A lone aspartate, set in a loop between two helices, was the only acidic residue of the binding site on this target, a protein phosphatase from Planctomycetota. The binder was a nanobody, numbered here sequentially along its chain rather than by an antibody scheme. Every structure and binding effect below was computed, and none was measured.

Target sequence: MREIEPGRLWIGNSGDLQDPARWLPLNVEAVVELADSEPAAHLPRHLIHCRFPLADGGENPDWLIRIAAQTVADLIRDRIPTLVACAWGMSRSLVTVATGLALVRRSSIRQELLSLTATGPADVSPALVAQFQAVCERA

Starting nanobody: QVQLQESGGGLVQAGGSLRLSCAVSGISASKLNHYWYRQAPGKQRELVAIILRSGFILYADSAKGRFTISRDNTKNTVYLQMDNLKPEDTAVYYCNARIGYAQYWGQGTQVTVSS

Modelled complex:
């Protein structure tokens, strides 16, 4: 689990979701779960809990990409302490958070990915990046 | 034990080219994410280019269109081709490689671009 914006934004993996003791003391208020193949997390009822079952590749429906990216962007914009997680925290979470940051900052997804891939483990799918760009950036 | 060794630095005239090499030992380069950083005198270290183990490539704005990162798995080496060099590219260039949270650094190679 890594901190992206101090006190406001984290990227994690399925192990982090299964062990809330790792992040509840950080005052996380929203959890965005992106894995399509892991068991759903069972989280305290007071948390905002969103689940968008993204595949790690280019085969996701455009509408799913759009609502996942926009949800993360809205949480970032409102400064809600948010944990975004997928299976390994190395592709889907990175691309979705990069897209959310790009939407808020009016920057490019690739520029946000440059910064994010320097913060920890990364194994970003090129097809996933291309799809997020096509859906969430101007053609 | 993973080790990185940079080479290919030196003195070059503005407009010239250099190719930096980062030789990897102790692990296949194909299993690592590779990063080139640079640090000019009196400045903070800055990221120049990334090649992920998947082959996905990212460049800083200062490098776009002039620098090319590549990996040759048969030679277990990562390269930074630098074209149309400018005096502001003068820096020590560092190879960095990552697997999980583990990081490995080379000792750096000096690039000096004279006007």
């Amino acid at each position: 689990m890594r901190e992206i914006e101090p006190g406001r934004l984290w990227i994690g993996n399925s192990g982090d979701l299964q062990d809330p003791a790792r992040w509840l003391p950080l005052n996380v208020e929203a959890v965005v779960e992106l894995a399509d193949s892991e068991p759903a997390a069972h989280l305290p009822r007071h948390l905002i809990h969103c689940r968008f079952p993204l595949a790690d590749g280019g085969e996701n429906p455009d509408w799913l990409i759009r609502i996942a990216a926009q949800t993360v962007a809205d949480l970032i914009r409102d400064r809600i302490p948010t944990l975004v997680a997928c299976a390994w925290g190395m592709s889907r979470s990175l691309v979705t958070v990069a897209t959310g940051l790009a939407l808020v900052r009016r920057s490019s997804i690739r520029q946000e990915l440059l910064s994010l891939t320097a913060t920890g483990p990364a194994d970003v799918s090129p097809a996933l990046v291309a799809q997020f760009q096509a859906v969430c950036e101007r053609a | 034990q993973v080790q990185l060794q940079e080479s290919g630095g030196g003195l070059v005239q503005a407009g010239g080219s250099l190719r930096l090499s980062c030789a990897v030992s102790g692990i296949s380069a194909s299993k690592l994410n590779h990063y080139w950083y640079r640090q000019a005198p009196g400045k903070q270290r800055e990221l120049v280019a990334i090649i992920l183990r998947s082959g996905f490539i990212l460049y800083a704005d200062s490098a776009k269109g002039r620098f090319t990162i590549s990996r040759d798995n048969t030679k277990n080496t990562v390269y930074l081709q630098m074209d149309n060099l400018k005096p502001e590219d003068t820096a020590v260039y560092y190879c960095n490689a990552r697997i999980g949270y583990a990081q490995y650094w080379g000792q750096g190679t000096q690039v000096t671009v004279s006007s």

In the starting model, the binder's L47, I50, L52, F56 and L58, mostly from CDR2, covered a largely nonpolar surface formed by target R110, L113, L114, V124, P126 and V129. Binder N33, Y35, S54 and R98 hydrogen-bonded to the target backbone at A122, T117, V124 and A118, respectively. Binder R53 formed a salt bridge with the aspartate, D123, and binder Y101 rested on target P121. Each candidate was built from and compared with the best design so far, called the reference.

The first candidate, Y59W with R98E, was a predicted regression from the reference. Binder Y59 in CDR2 had only grazed target Q111 and L114, whereas R98 in CDR3 had bonded to the backbone of target A118. Glutamate cannot donate such a hydrogen bond, which may have mattered, but the candidate could not be placed reliably and neither change was isolated.

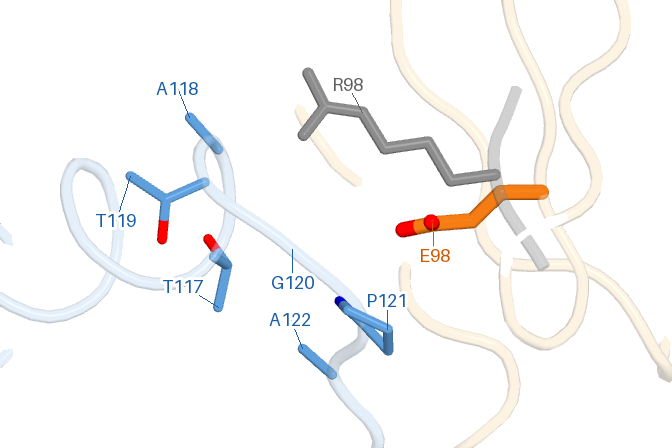
R98E beside target T117 to A122, with the old side chain gray, the new one orange and target residues blue. In every panel, a dashed line is a polar contact in that particular model; the text goes by what most predictions agree on, which may be fewer bonds.

The computed annotation for G100N with Y101S was affinity-reducing. In CDR3, G100 had brushed target G120 and P121, and Y101 had lain against that proline. No dependable binding geometry emerged. Aromatic rings stack well on proline, so losing the tyrosine was one plausible cost.

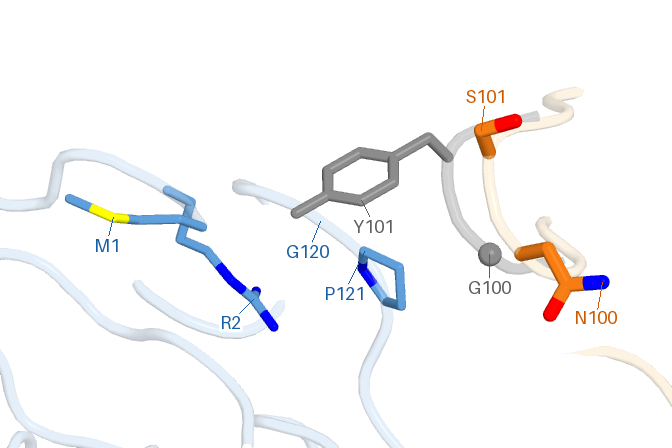
G100N and Y101S near target M1, R2, G120 and P121.

What F56D with Y59L did, in the prediction, was reduce binding. Binder F56 had contacted target R110, V124, P126 and V129, while Y59 was peripheral. The new complex was uncertain, but burying a carboxylate among valines and proline would be expected to cost more than a nearby arginine could repay.

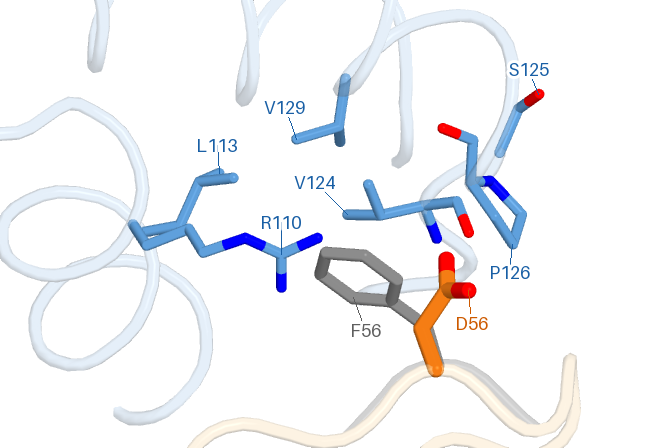
F56D, laid onto the earlier design's pose, among target R110, V124, P126 and V129.

For L52N with Y101K, the predicted call was weaker binding. Binder L52 in CDR2 had leaned on target V124, and Y101 on target P121. Both nonpolar partners were now offered polar groups, a possible reason why the model found no convincing placement.

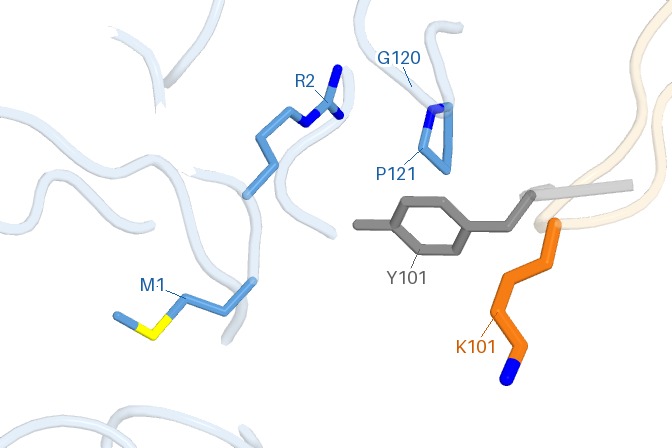
Y101K, laid onto the earlier design's pose, near target R2, G120 and P121.

L52G with L58Q came out as a modelled step back from the reference. Between them, these CDR2 leucines had covered target V124, R110, L113 and L114. The candidate had no trustworthy pose, perhaps because glycine removed one hydrophobic side chain and glutamine made the other polar.

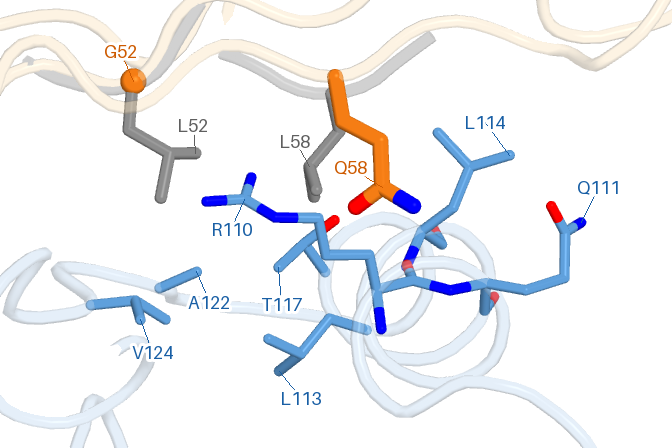
L52G and L58Q, laid onto the earlier design's pose, with target R110, L113, L114 and V124.

Y101R alone was annotated as lowering predicted affinity. The binder's ring against target P121 was gone, and the complex was no longer well defined. Together with the serine and lysine candidates, this suggested that the proline suited a flat aromatic partner.

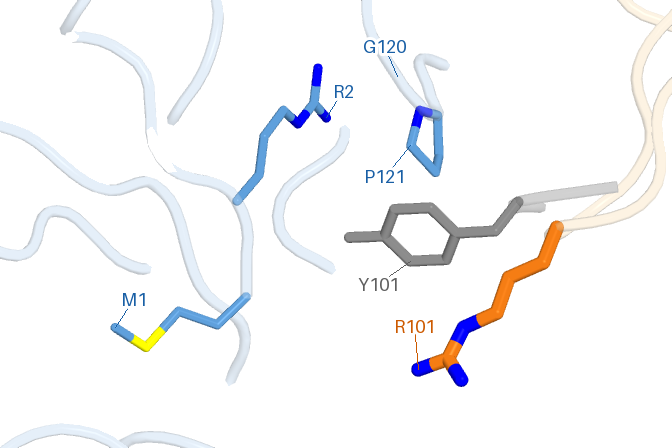
Y101R near target M1, R2, G120 and P121.

What F56L did was boost predicted binding by a large margin, and this candidate became the reference. The leucine kept the contacts with target V124, P126 and V129 but gave up the one with R110. Elsewhere, binder R98 stopped packing against target A118 while keeping its hydrogen bond. Since contacts were only lost, the likely gain was in fit, with a compact branched side chain suiting this patch better than a rigid ring.

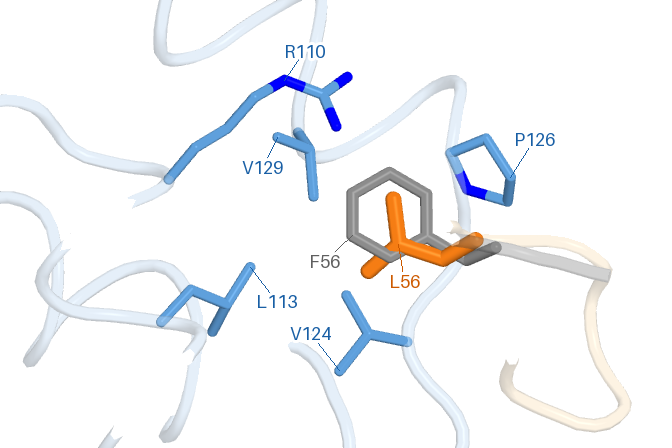
F56L among target R110, L113, V124, P126 and V129.

On R98K, the prediction was reduced binding. Lysine preserved the hydrogen bond to the backbone of target A118, and binder L52 gained contact with target T117. The contacts therefore did not explain the loss, though positive charge alone was apparently not enough to replace arginine.

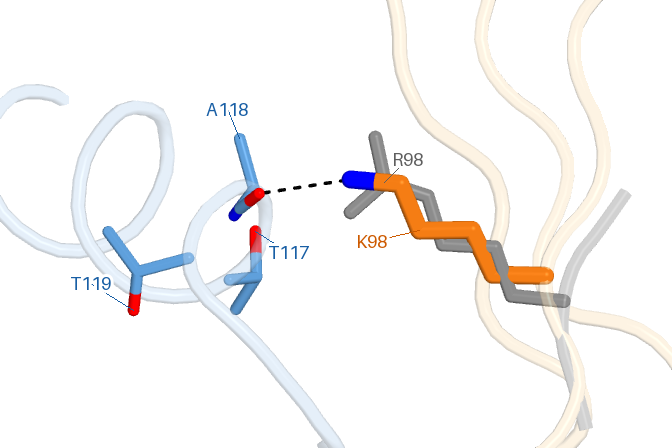
R98K beside target T117, A118 and T119.

A29F with I57P was a predicted improvement on the reference, and both changes were carried forward. Binder position 29 in CDR1 had no lasting target contact before or after, and position 57 in CDR2 kept its backbone hydrogen bond to target R110. Binder I50 gained contact with target T117, while binder L56 lost target V124. Proline may have stiffened CDR2 in a useful shape, but neither change could be credited separately.

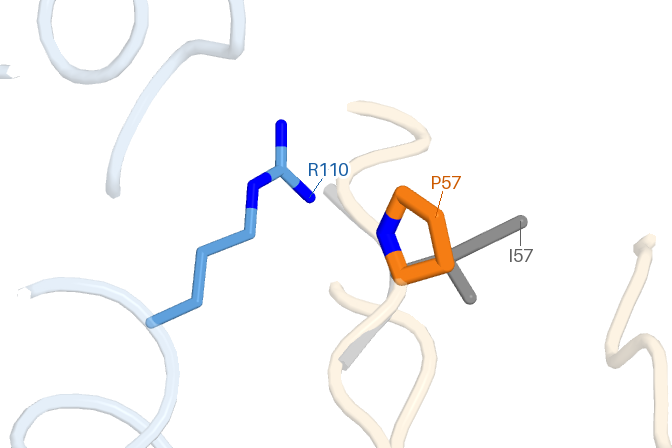
I57P beside target R110.

The computed annotation for L56E with Y59V was strongly affinity-reducing. Binder L56 had sat against target P126 and V129, with Y59 just reaching target L114. No reliable pose remained. As with aspartate earlier, an acid on this nonpolar patch was the likelier cause, although position 59 changed both times.

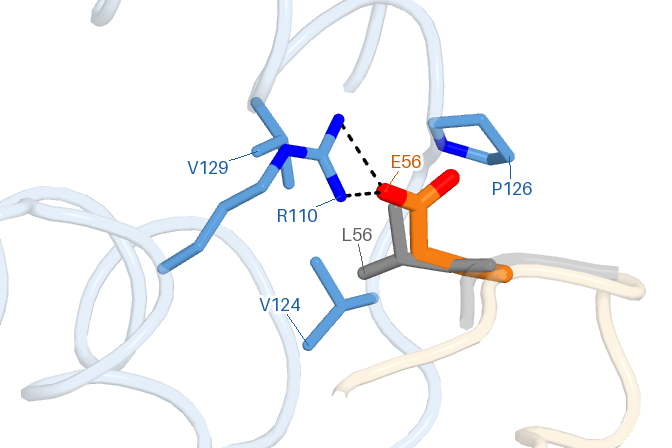
L56E among target R110, V124, P126 and V129.

What N33F did was cut predicted binding sharply. This CDR1 asparagine had hydrogen-bonded to the backbone of target A122. Phenylalanine is larger and its side chain cannot make that bond, and either fact could explain why the binder was no longer placed with confidence.

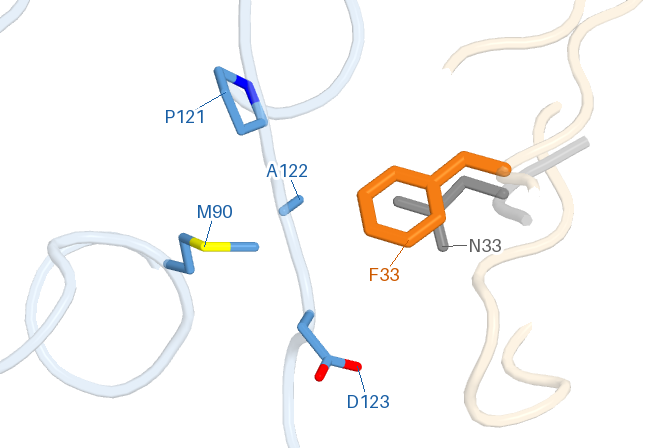
N33F near target M90, P121, A122 and D123.

For R98L, the predicted call was weaker binding. Leucine traded the hydrogen bond to target A118 for packing against target T119. Binder Y35, L52 and L56 gained contacts with target A118, T117 and V124, respectively, while binder I50 lost target T117. The added packing seemingly did not make up for the arginine.

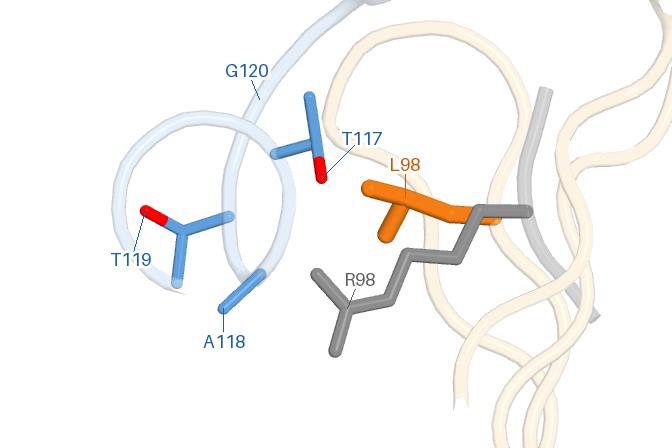
R98L beside target T117, A118, T119 and G120.

N33H was a large modelled regression from the reference. The asparagine's bond to target A122 gave way to an uncertain complex. Histidine can form hydrogen bonds, so this result and the phenylalanine one together suggested that the loop required the small amide's size and geometry.

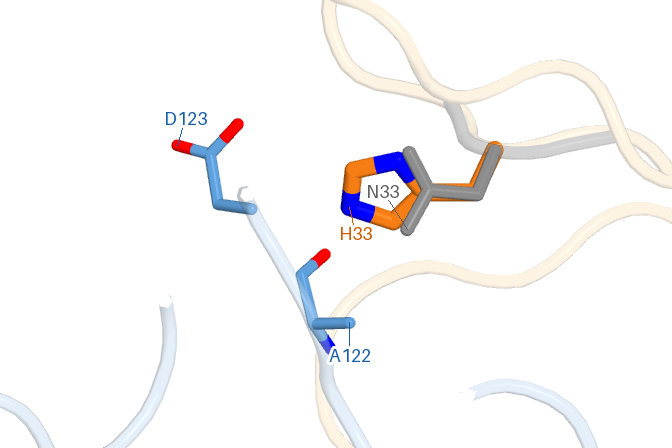
N33H beside target A122 and D123.

L56F with P57I was annotated as greatly lowering predicted affinity. The restored phenylalanine touched target R110, L113 and V124 as well as P126 and V129, and binder position 57 kept its backbone bond. Binder Y101 gained target G120, but binder Y35 and I50 both lost their packing against target T117. The ring may have shifted how the binder sat, although the proline was removed at the same time.

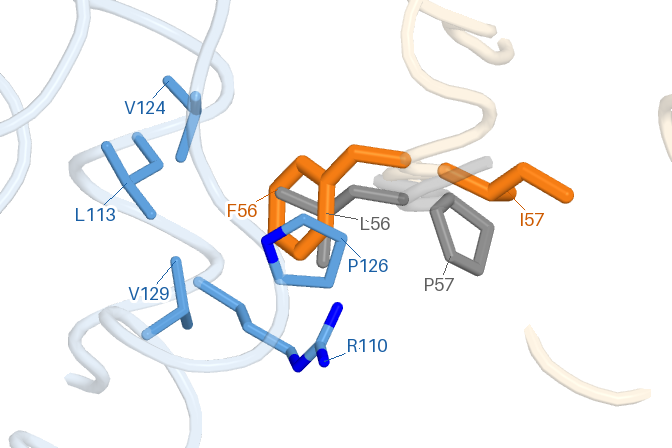
L56F and P57I with target R110, L113, V124, P126 and V129.

What L56Y did, in the model, was reduce binding severely. Tyrosine kept target P126 and V129 and added packing and a hydrogen bond with target R110. Binder S54 and L58 picked up target P126 and T117, but S54 lost its bond to the backbone of target V124, and binder L52 lost target A122. Again, a ring here seemed to gain local contacts at its neighbours' expense.

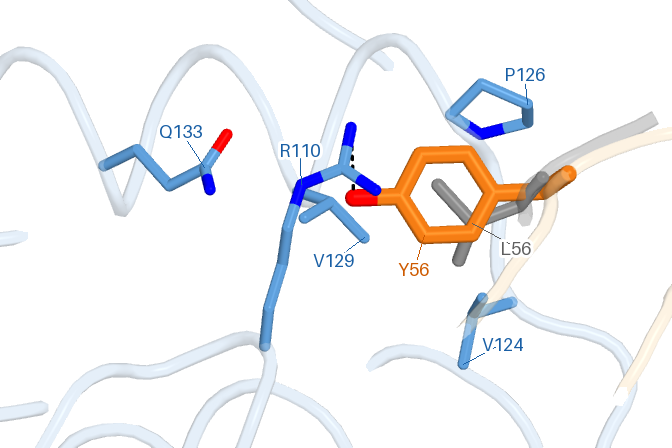
L56Y among target R110, V124, P126, V129 and Q133.

On R53K with I99L, the prediction was essentially unchanged binding, and the reference stayed. Binder R53 in CDR2 by now only lay against target D123, and lysine kept that contact while adding a salt bridge. Binder position 99 in CDR3 had no persistent contact either way. Salt bridges often give little net benefit because both charges must shed water, which may have applied here.

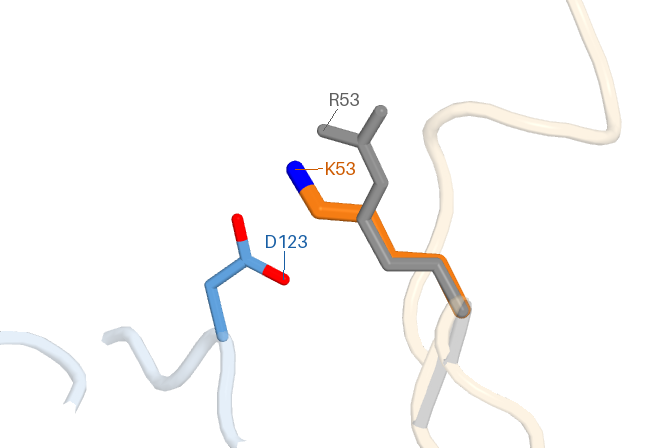
R53K beside target D123.

G100M brought no appreciable predicted change from the reference and was not kept. Where the CDR3 glycine had skimmed target P121, methionine settled against target M90 and P121. The extra contact may have been offset by the cost of ordering a flexible side chain.

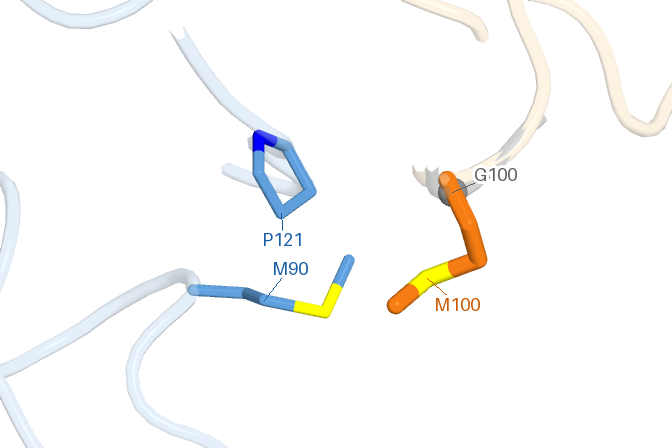
G100M beside target M90 and P121.

The best design overall carried A29F, F56L and I57P. Its predicted binding was far better than that of the starting nanobody, and its interface was modelled with confidence.

Final nanobody: QVQLQESGGGLVQAGGSLRLSCAVSGISFSKLNHYWYRQAPGKQRELVAIILRSGLPLYADSAKGRFTISRDNTKNTVYLQMDNLKPEDTAVYYCNARIGYAQYWGQGTQVTVSS

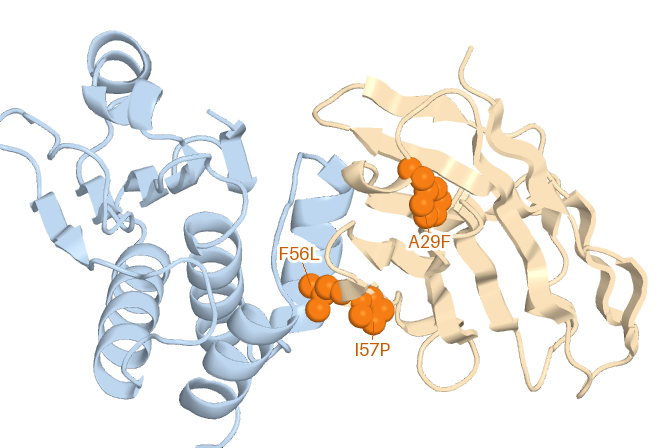
The final complex, with the target pale blue, the binder pale orange and the side chains changed by A29F, F56L and I57P as orange spheres.

The predictions favored a binder that combined compact hydrophobic packing with hydrogen bonds to the target's backbone. The clearest preference was for leucine at binder position 56, against target P126 and V129. Aromatic rings did far worse there, and acids, tried only alongside other changes, also fared poorly. Binder L47, I50, L52 and L58 supplied further packing around target L113, L114, T117 and V124. Proline at binder position 57, favored together with F29, preserved the backbone bond to target R110.

Along the target backbone, the favored design kept binder N33, Y35, S54 and R98, although Y35 and S54 were never varied. The models preferred a small amide to a ring at binder position 33, arginine to lysine or leucine at 98, and tyrosine to a charged side chain at 101, over target P121. They gave no reason to pursue contacts for their own sake: candidates with an added salt bridge to target D123 or packing against target M90 were about neutral, while the largest predicted gain came from a smaller side chain that touched less.